# Mutating a minibinder against a HepT-like protein

The target is a HepT-like domain-containing protein from Clostridia.

Target sequence: MSKEKISAYLSLIGDLEDKMSFIENIARKINSLGQEISRISGKIPEEKLMALAGYLHHFYTGIEDILARIIKTVDGYMPRSGDWHSELLYVSSRKTPGVRPAIISAELQEILSDYKAFRHLYRHAYTKELRWKKIEHLALNIQDVWMAFKKSIGAIIQFLQKIINKLEKNEF

Starting binder: MTIREALKEFAELFKEFDEEIAEVMRALAEIDDDEEYERRFEEIMRAGGREYHMLRNILEILREKRREARR

In silico complex, binder last:
Amino acid sequence: MSKEKISAYLSLIGDLEDKMSFIENIARKINSLGQEISRISGKIPEEKLMALAGYLHHFYTGIEDILARIIKTVDGYMPRSGDWHSELLYVSSRKTPGVRPAIISAELQEILSDYKAFRHLYRHAYTKELRWKKIEHLALNIQDVWMAFKKSIGAIIQFLQKIINKLEKNEF
Amino acid sequence: MTIREALKEFAELFKEFDEEIAEVMRALAEIDDDEEYERRFEEIMRAGGREYHMLRNILEILREKRREARR
């Protein structure tokens, strides 16, 4: 049992590092494309807006996967269908007493809520509703958002590593 | 390092975000009488609730290490 818990936390850390690397690449593409679009005079090509929308969708899906993976492994929470998905950002912004600190700040929760809202809209929108003015803040702020999230996940990884180190290094 | 010393270190780690749980760890670590310690340990393990999930995991691992050391 105890070795299984340590192994689960180590596996989680490896998974988080892999997922973070993937999302970082998406964030870079969002930043590059957003900067390109911001310099366009006149009508913005539909193809660029569609590509940006797709990257923004994948970005938030990646964020959601990371948060869900942490909560499932660390909190041991077995949510009923639908409940924790609707509250994932909120749960992530709160400590779980006796378990872990908050994963993200309340400020980051609010910022990420805009990305969540866009993903919902993207799944139901037609291209005629996709306008640069509506999504430019998501694209142009992406590096600041990513760095805040990366710092947050890094802090959780460090917390887990401290737990593991204290458990493994203590001979009784 | 004793289990009690380990608990004090975990208490220091937890006080950064959860002073209440850190005090539970500290209070357990300061119980000198072995029978009182075990009663309190078991009380915490039986309390339930998802808010103490990590604390129970730590205590379970420390108990297992103690049992292995006695073999």

Every structure and binding effect described here is a computational prediction, not a measurement.

## Design 1

True or false: the binder mutation E64->L weakens binding? False; predicted binding barely shifts. In helix 4, E64 hydrogen-bonds to the backbone of target S2, which leucine only grazes, so that bond seems dispensable. The starting design remains the incumbent, the best so far.

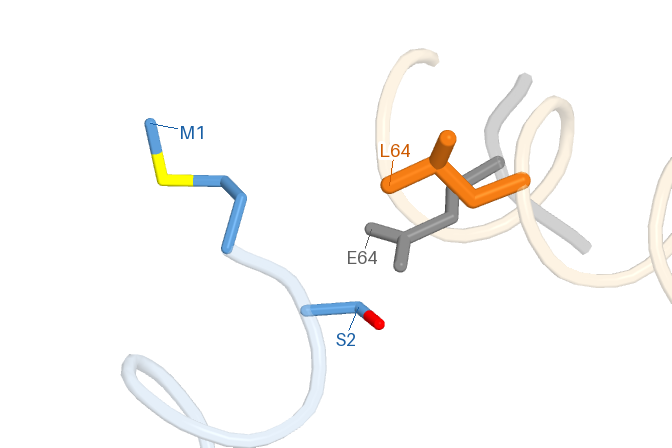
E64->L beside target M1 and S2, with the old side chain gray, the new one orange and target residues blue. Only one of the repeated predictions is pictured each time, with dashes for its possible hydrogen bonds; the discussion ignores those that don't recur across predictions.

## Design 2

How would you rate H53->R as a modification to the binder? Most likely beneficial, with a large predicted gain. In helix 4, histidine rests against target D75. Arginine instead hydrogen-bonds to the backbones of target T73 and V74 and lies against G76, plausibly thanks to its reach and multiple donors. Binder Y52 also gains contacts with target P97 and G98. This becomes the incumbent.

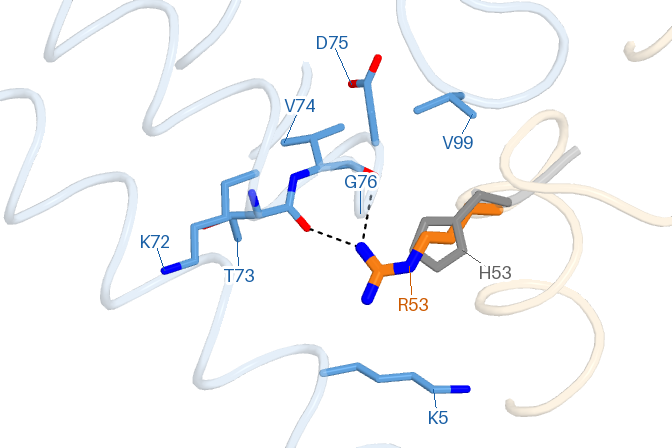
H53->R with target T73, V74, D75 and G76.

## Design 3

Plainly, does E9->R with I61->F help or harm binding? It harms it greatly, by prediction. In helix 1, E9 forms salt bridges with target K166 and K169, while I61 in helix 4 touches target S2 and L167. The variant cannot be placed reliably. Charge repulsion or crowding by the ring could be responsible, and neither mutation is kept.

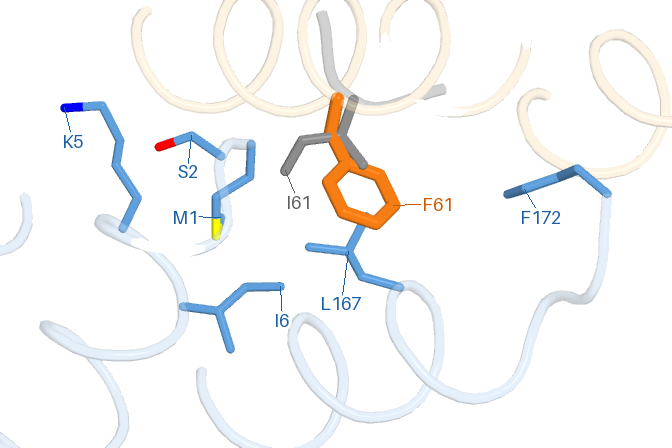
I61->F with target S2, K5, I6 and L167.

## Design 4

Does D18->M with R53->E compromise binding relative to the incumbent? Yes, the predicted loss is large, and no dependable complex emerges. Binder loop residue D18 hydrogen-bonds to the target backbone at G98, as R53 does at T73 and V74. Methionine is a poor hydrogen-bond partner and glutamate cannot donate to carbonyls, so either mutation might remove an anchor.

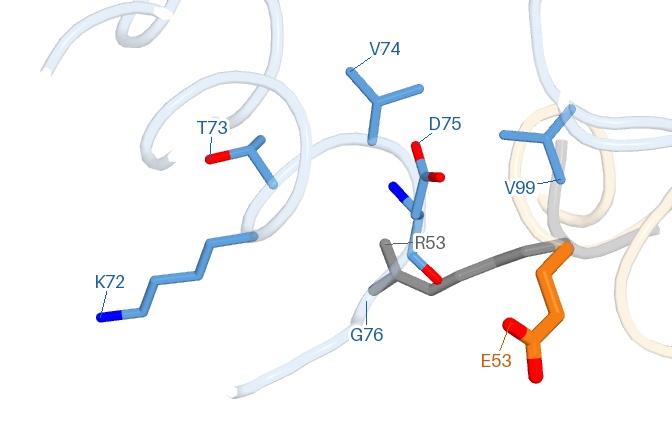
R53->E laid onto the earlier design's pose, near target T73, V74, D75 and G76.

## Design 5

How does M1->F with F10->I rate: helps, hurts or neutral? It hurts predicted binding. At the binder's tip, a backbone hydrogen bond with target F172 gives way to packing. In helix 1, isoleucine retains target K166 and L167 but loses I163. The smaller side chain may fill this patch less well, though its effect is not isolated.

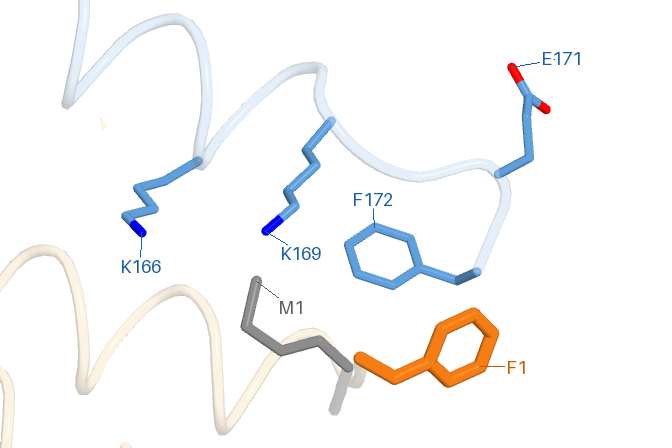
M1->F near target E171 and F172.

## Design 6

What is your verdict on I58->N: a help, a hindrance or neither? A severe hindrance, the prediction says. In helix 4, I58 sits against target I163, while the asparagine variant finds no trustworthy placement. Burying a polar amide against this greasy surface is probably costly.

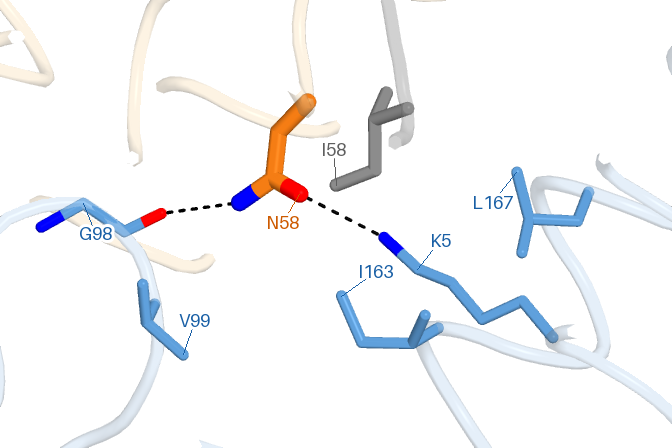
I58->N with target V99, I163 and L167.

## Design 7

True or false: E9->D makes a weaker binder? False; it is predicted to be stronger. The shorter acid in helix 1 keeps its packing and salt bridge with target K166 but drops the bridge to K169. Binder E64 gains a hydrogen bond to target S2. These shifts do not clearly explain the improvement, but D9 joins R53 in the incumbent.

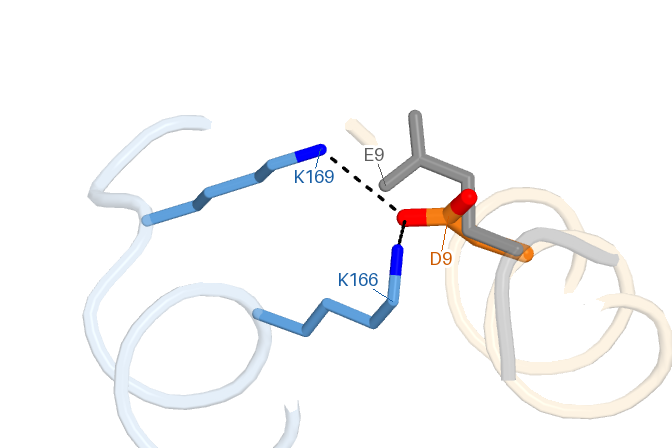
E9->D beside target K166 and K169.

## Design 8

How would you rate I58->L with E60->N, both in helix 4? Most likely harmful, with a large predicted drop. Leucine settles against target L167, which isoleucine only brushes, while position 60 trades packing with target M1 for a glancing touch on S2. Binder D9 loses its salt bridge to target K166, and binder Y52 loses its hold on target P97. Those indirect losses may outweigh the new packing.

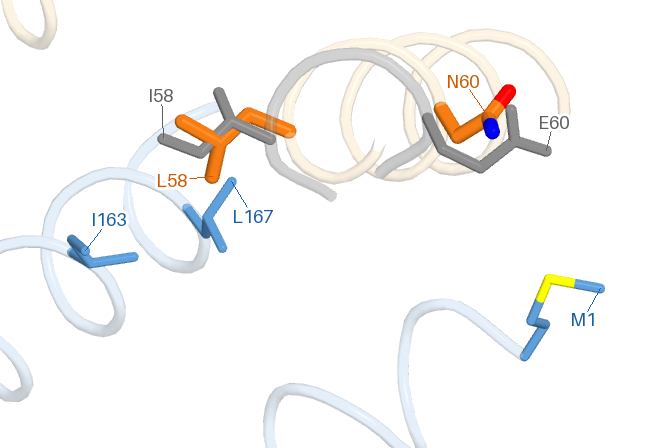
I58->L and E60->N with target M1, I163 and L167.

## Design 9

Put simply, does F10->M help or harm? It harms modelled binding. Methionine reaches the same target residues from helix 1, namely I163, K166 and L167, although hydrogen bonds from elsewhere in the binder to target E171 and L167 disappear. A flexible chain may brace this patch less well than a rigid ring.

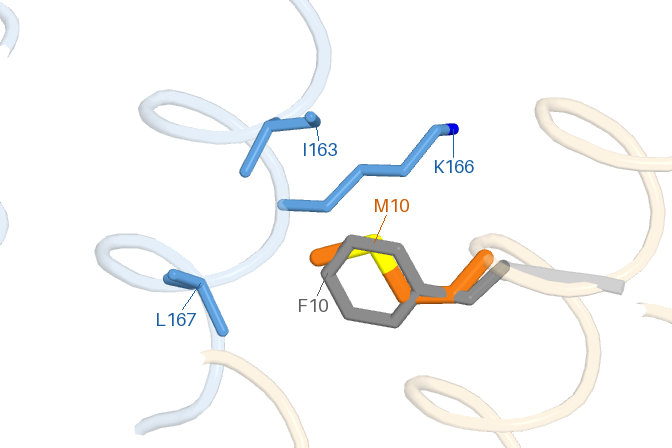
F10->M with target I163, K166 and L167.

## Design 10

Does D9->E with M25->G compromise binding relative to the incumbent? Yes, heavily, in the prediction, leaving the binder's placement uncertain. D9 pairs with target K166, but so does glutamate in earlier designs. Suspicion therefore falls on position 25 in helix 2: it has no steady target contact, yet glycine there could destabilize the binder's own fold.

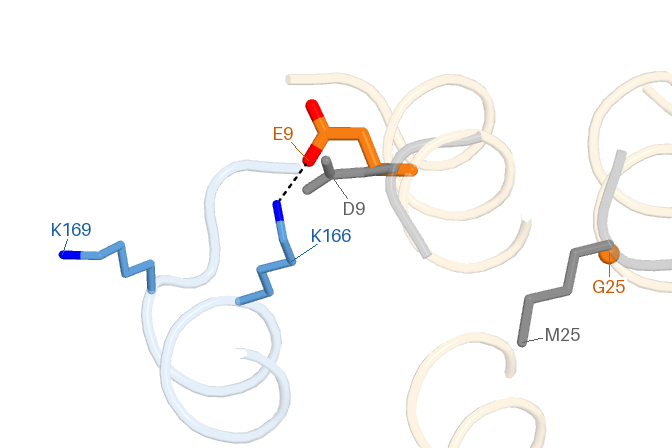
D9->E and M25->G, with target K166 and K169.

## Design 11

Is I3->L with F17->Y, both in helix 1, helpful, hurtful or neutral? It helps predicted binding. Leucine nestles against target F172, which isoleucine scarcely reaches. Tyrosine keeps the ring's contacts with target P101 and F159, gives up those with K95 and R100, and adds a hydrogen bond to K162, presumably through its hydroxyl. Either mutation could account for the gain, and both enter the incumbent.

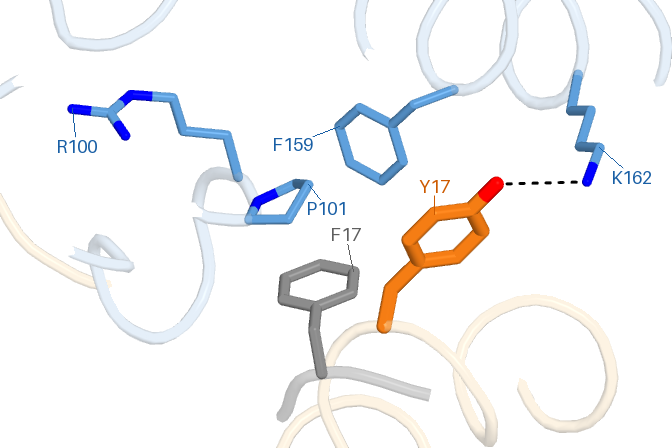
F17->Y with target R100, P101, F159 and K162.

## Design 12

Could you give a verdict on F14->M with R66->E: help, hindrance or neither? Neither, really, as computed. In helix 1, methionine preserves the ring's contacts with target F159 and I163. In helix 4, glutamate touches target F172 as arginine does, suggesting that charge matters little there. The incumbent stays.

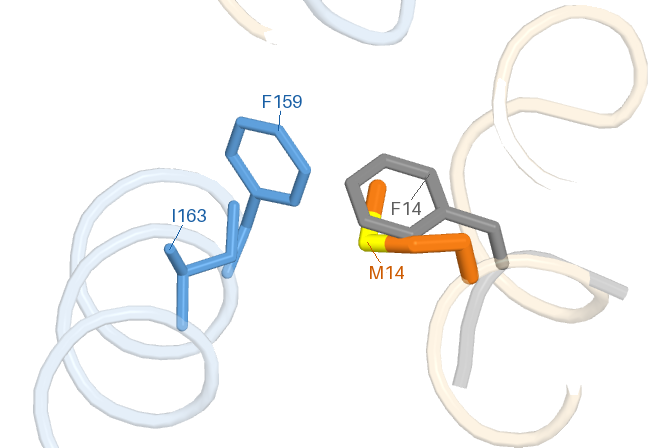
F14->M beside target F159 and I163.

## Design 13

True or false: I61->V weakens binding? False; expected binding hardly moves. One carbon smaller, valine still meets target S2 and L167 from helix 4 but loses K5, apparently at little cost. The incumbent keeps I61.

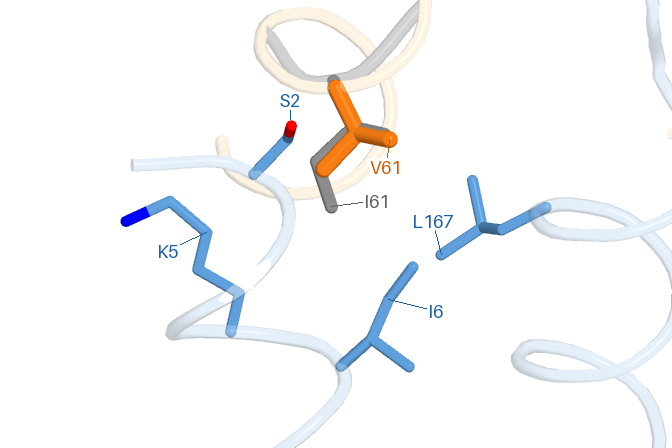
I61->V with target S2, K5, I6 and L167.

## Design 14

How would you rate F10->M combined with Y52->M? Harmful, most likely, going by the prediction. Position 10 keeps target K166 and L167 but loses I163. In the binder's loop, M52 preserves tyrosine's contacts with target P97 and G98. Since F10->M alone is unfavorable in design 9, it is the likelier cause.

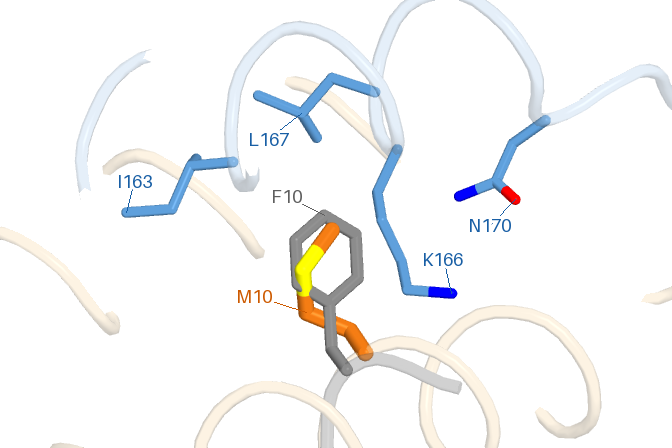
F10->M with target I163, K166, L167 and N170.

## Design 15

In plain terms, does L13->F help or harm? Neither, by prediction. In helix 1, the ring adds target F159 to leucine's contacts with K162, I163 and K166. However, binder Y17 loses its hydrogen bond to target K162, so gain and loss may cancel. L13 stays.

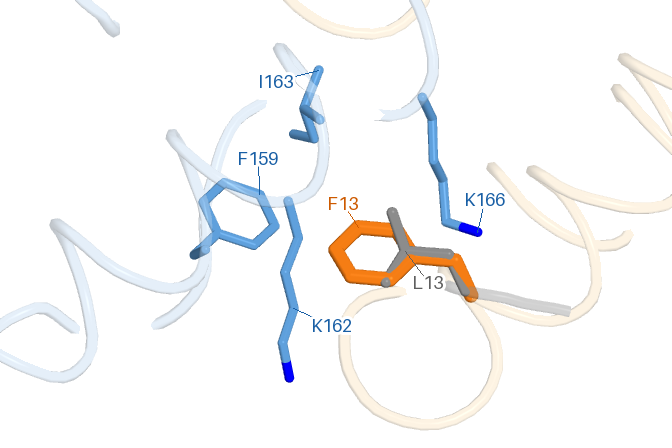
L13->F with target F159, K162, I163 and K166.

## Design 16

Does Y52->M with I61->V compromise binding relative to the incumbent? Yes, predicted binding falls. M52 keeps the backbone hydrogen bond with target P97 and the contact with G98, but no longer rests against the proline. V61 retains target S2, K5 and L167. As I61->V alone is neutral, the cause seems to be Y52->M or the combination.

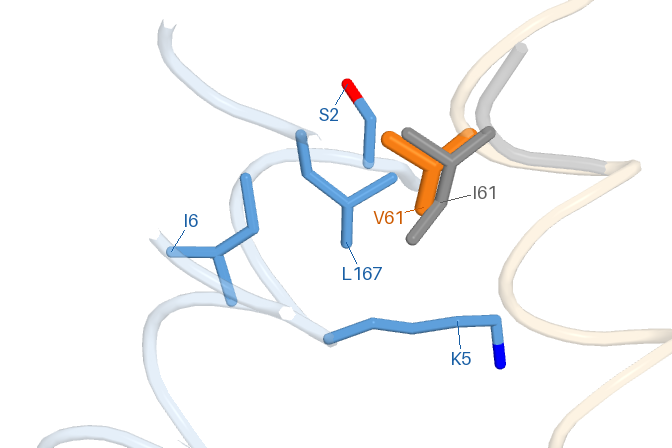
I61->V near target S2, K5, I6 and L167.

## Design 17

How does F10->D with Y17->W rate: helps, hurts or neutral? It hurts predicted binding badly, and no credible bound arrangement appears. Aspartate would put a charge where F10 covers target I163 and L167. Tryptophan is bulkier than Y17 and lacks its hydroxyl for bonding to target K162. Either could upset the fit of helix 1.

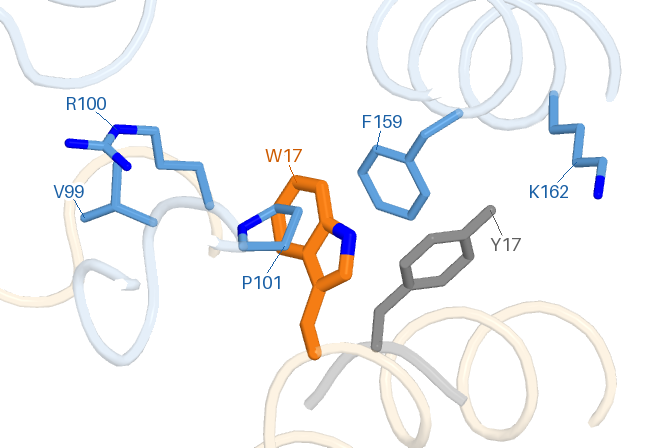
Y17->W with target P101, F159 and K162.

## Design 18

What is your verdict on Y52->M alone: help, hindrance or neither? Neither, really, in the prediction, so Y52 stays. Methionine retains the packing with target P97 and G98, and the backbone bond to P97 needs no ring. Design 16 thus suggests that two separately tolerated mutations can be costly together.

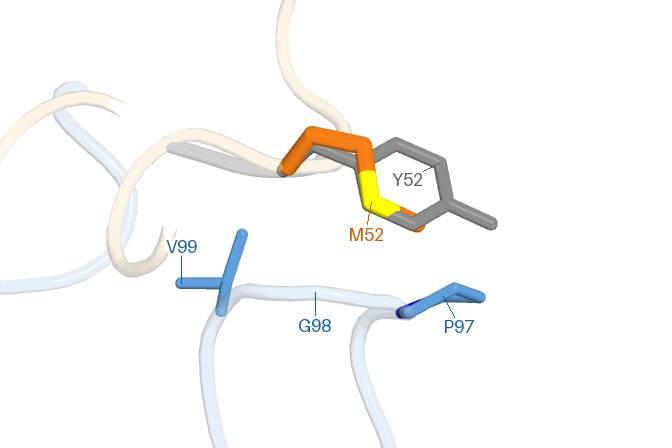
Y52->M beside target P97, G98 and V99.

## What this target wants

The best design is design 11, which carries I3->L, E9->D, F17->Y and H53->R and is predicted to bind far better than the start.

Final binder: MTLREALKDFAELFKEYDEEIAEVMRALAEIDDDEEYERRFEEIMRAGGREYRMLRNILEILREKRREARR

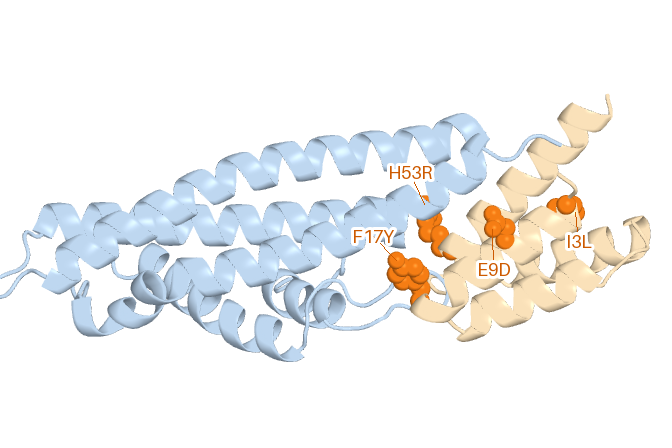
The final complex, with the target pale blue, the binder pale orange and side chains that differ from the start as orange spheres.

The predictions favor hydrophobic cover for target F159, I163 and L167. At binder position 10, phenylalanine outperforms methionine, and at 58, isoleucine far outperforms asparagine. Binder positions 13, 14 and 61 tolerate the other nonpolar side chains tried. The pairing of binder L3, against target F172, with binder Y17, bonded to target K162, is also favored.

Around that patch, the predictions prefer a short acid at binder position 9, facing target K166, and arginine at 53, reaching the target backbone near V74. Binder Y52, M54 and L55 hold the target's P97 and G98 loop through backbone hydrogen bonds.

They argue against a polar residue at binder position 58 and against shrinking 52 and 61 together. Charge reversals at 9 or 53, an acid at 10, glycine at 25, and I58->L with E60->N also look risky, though that evidence comes only from paired mutations.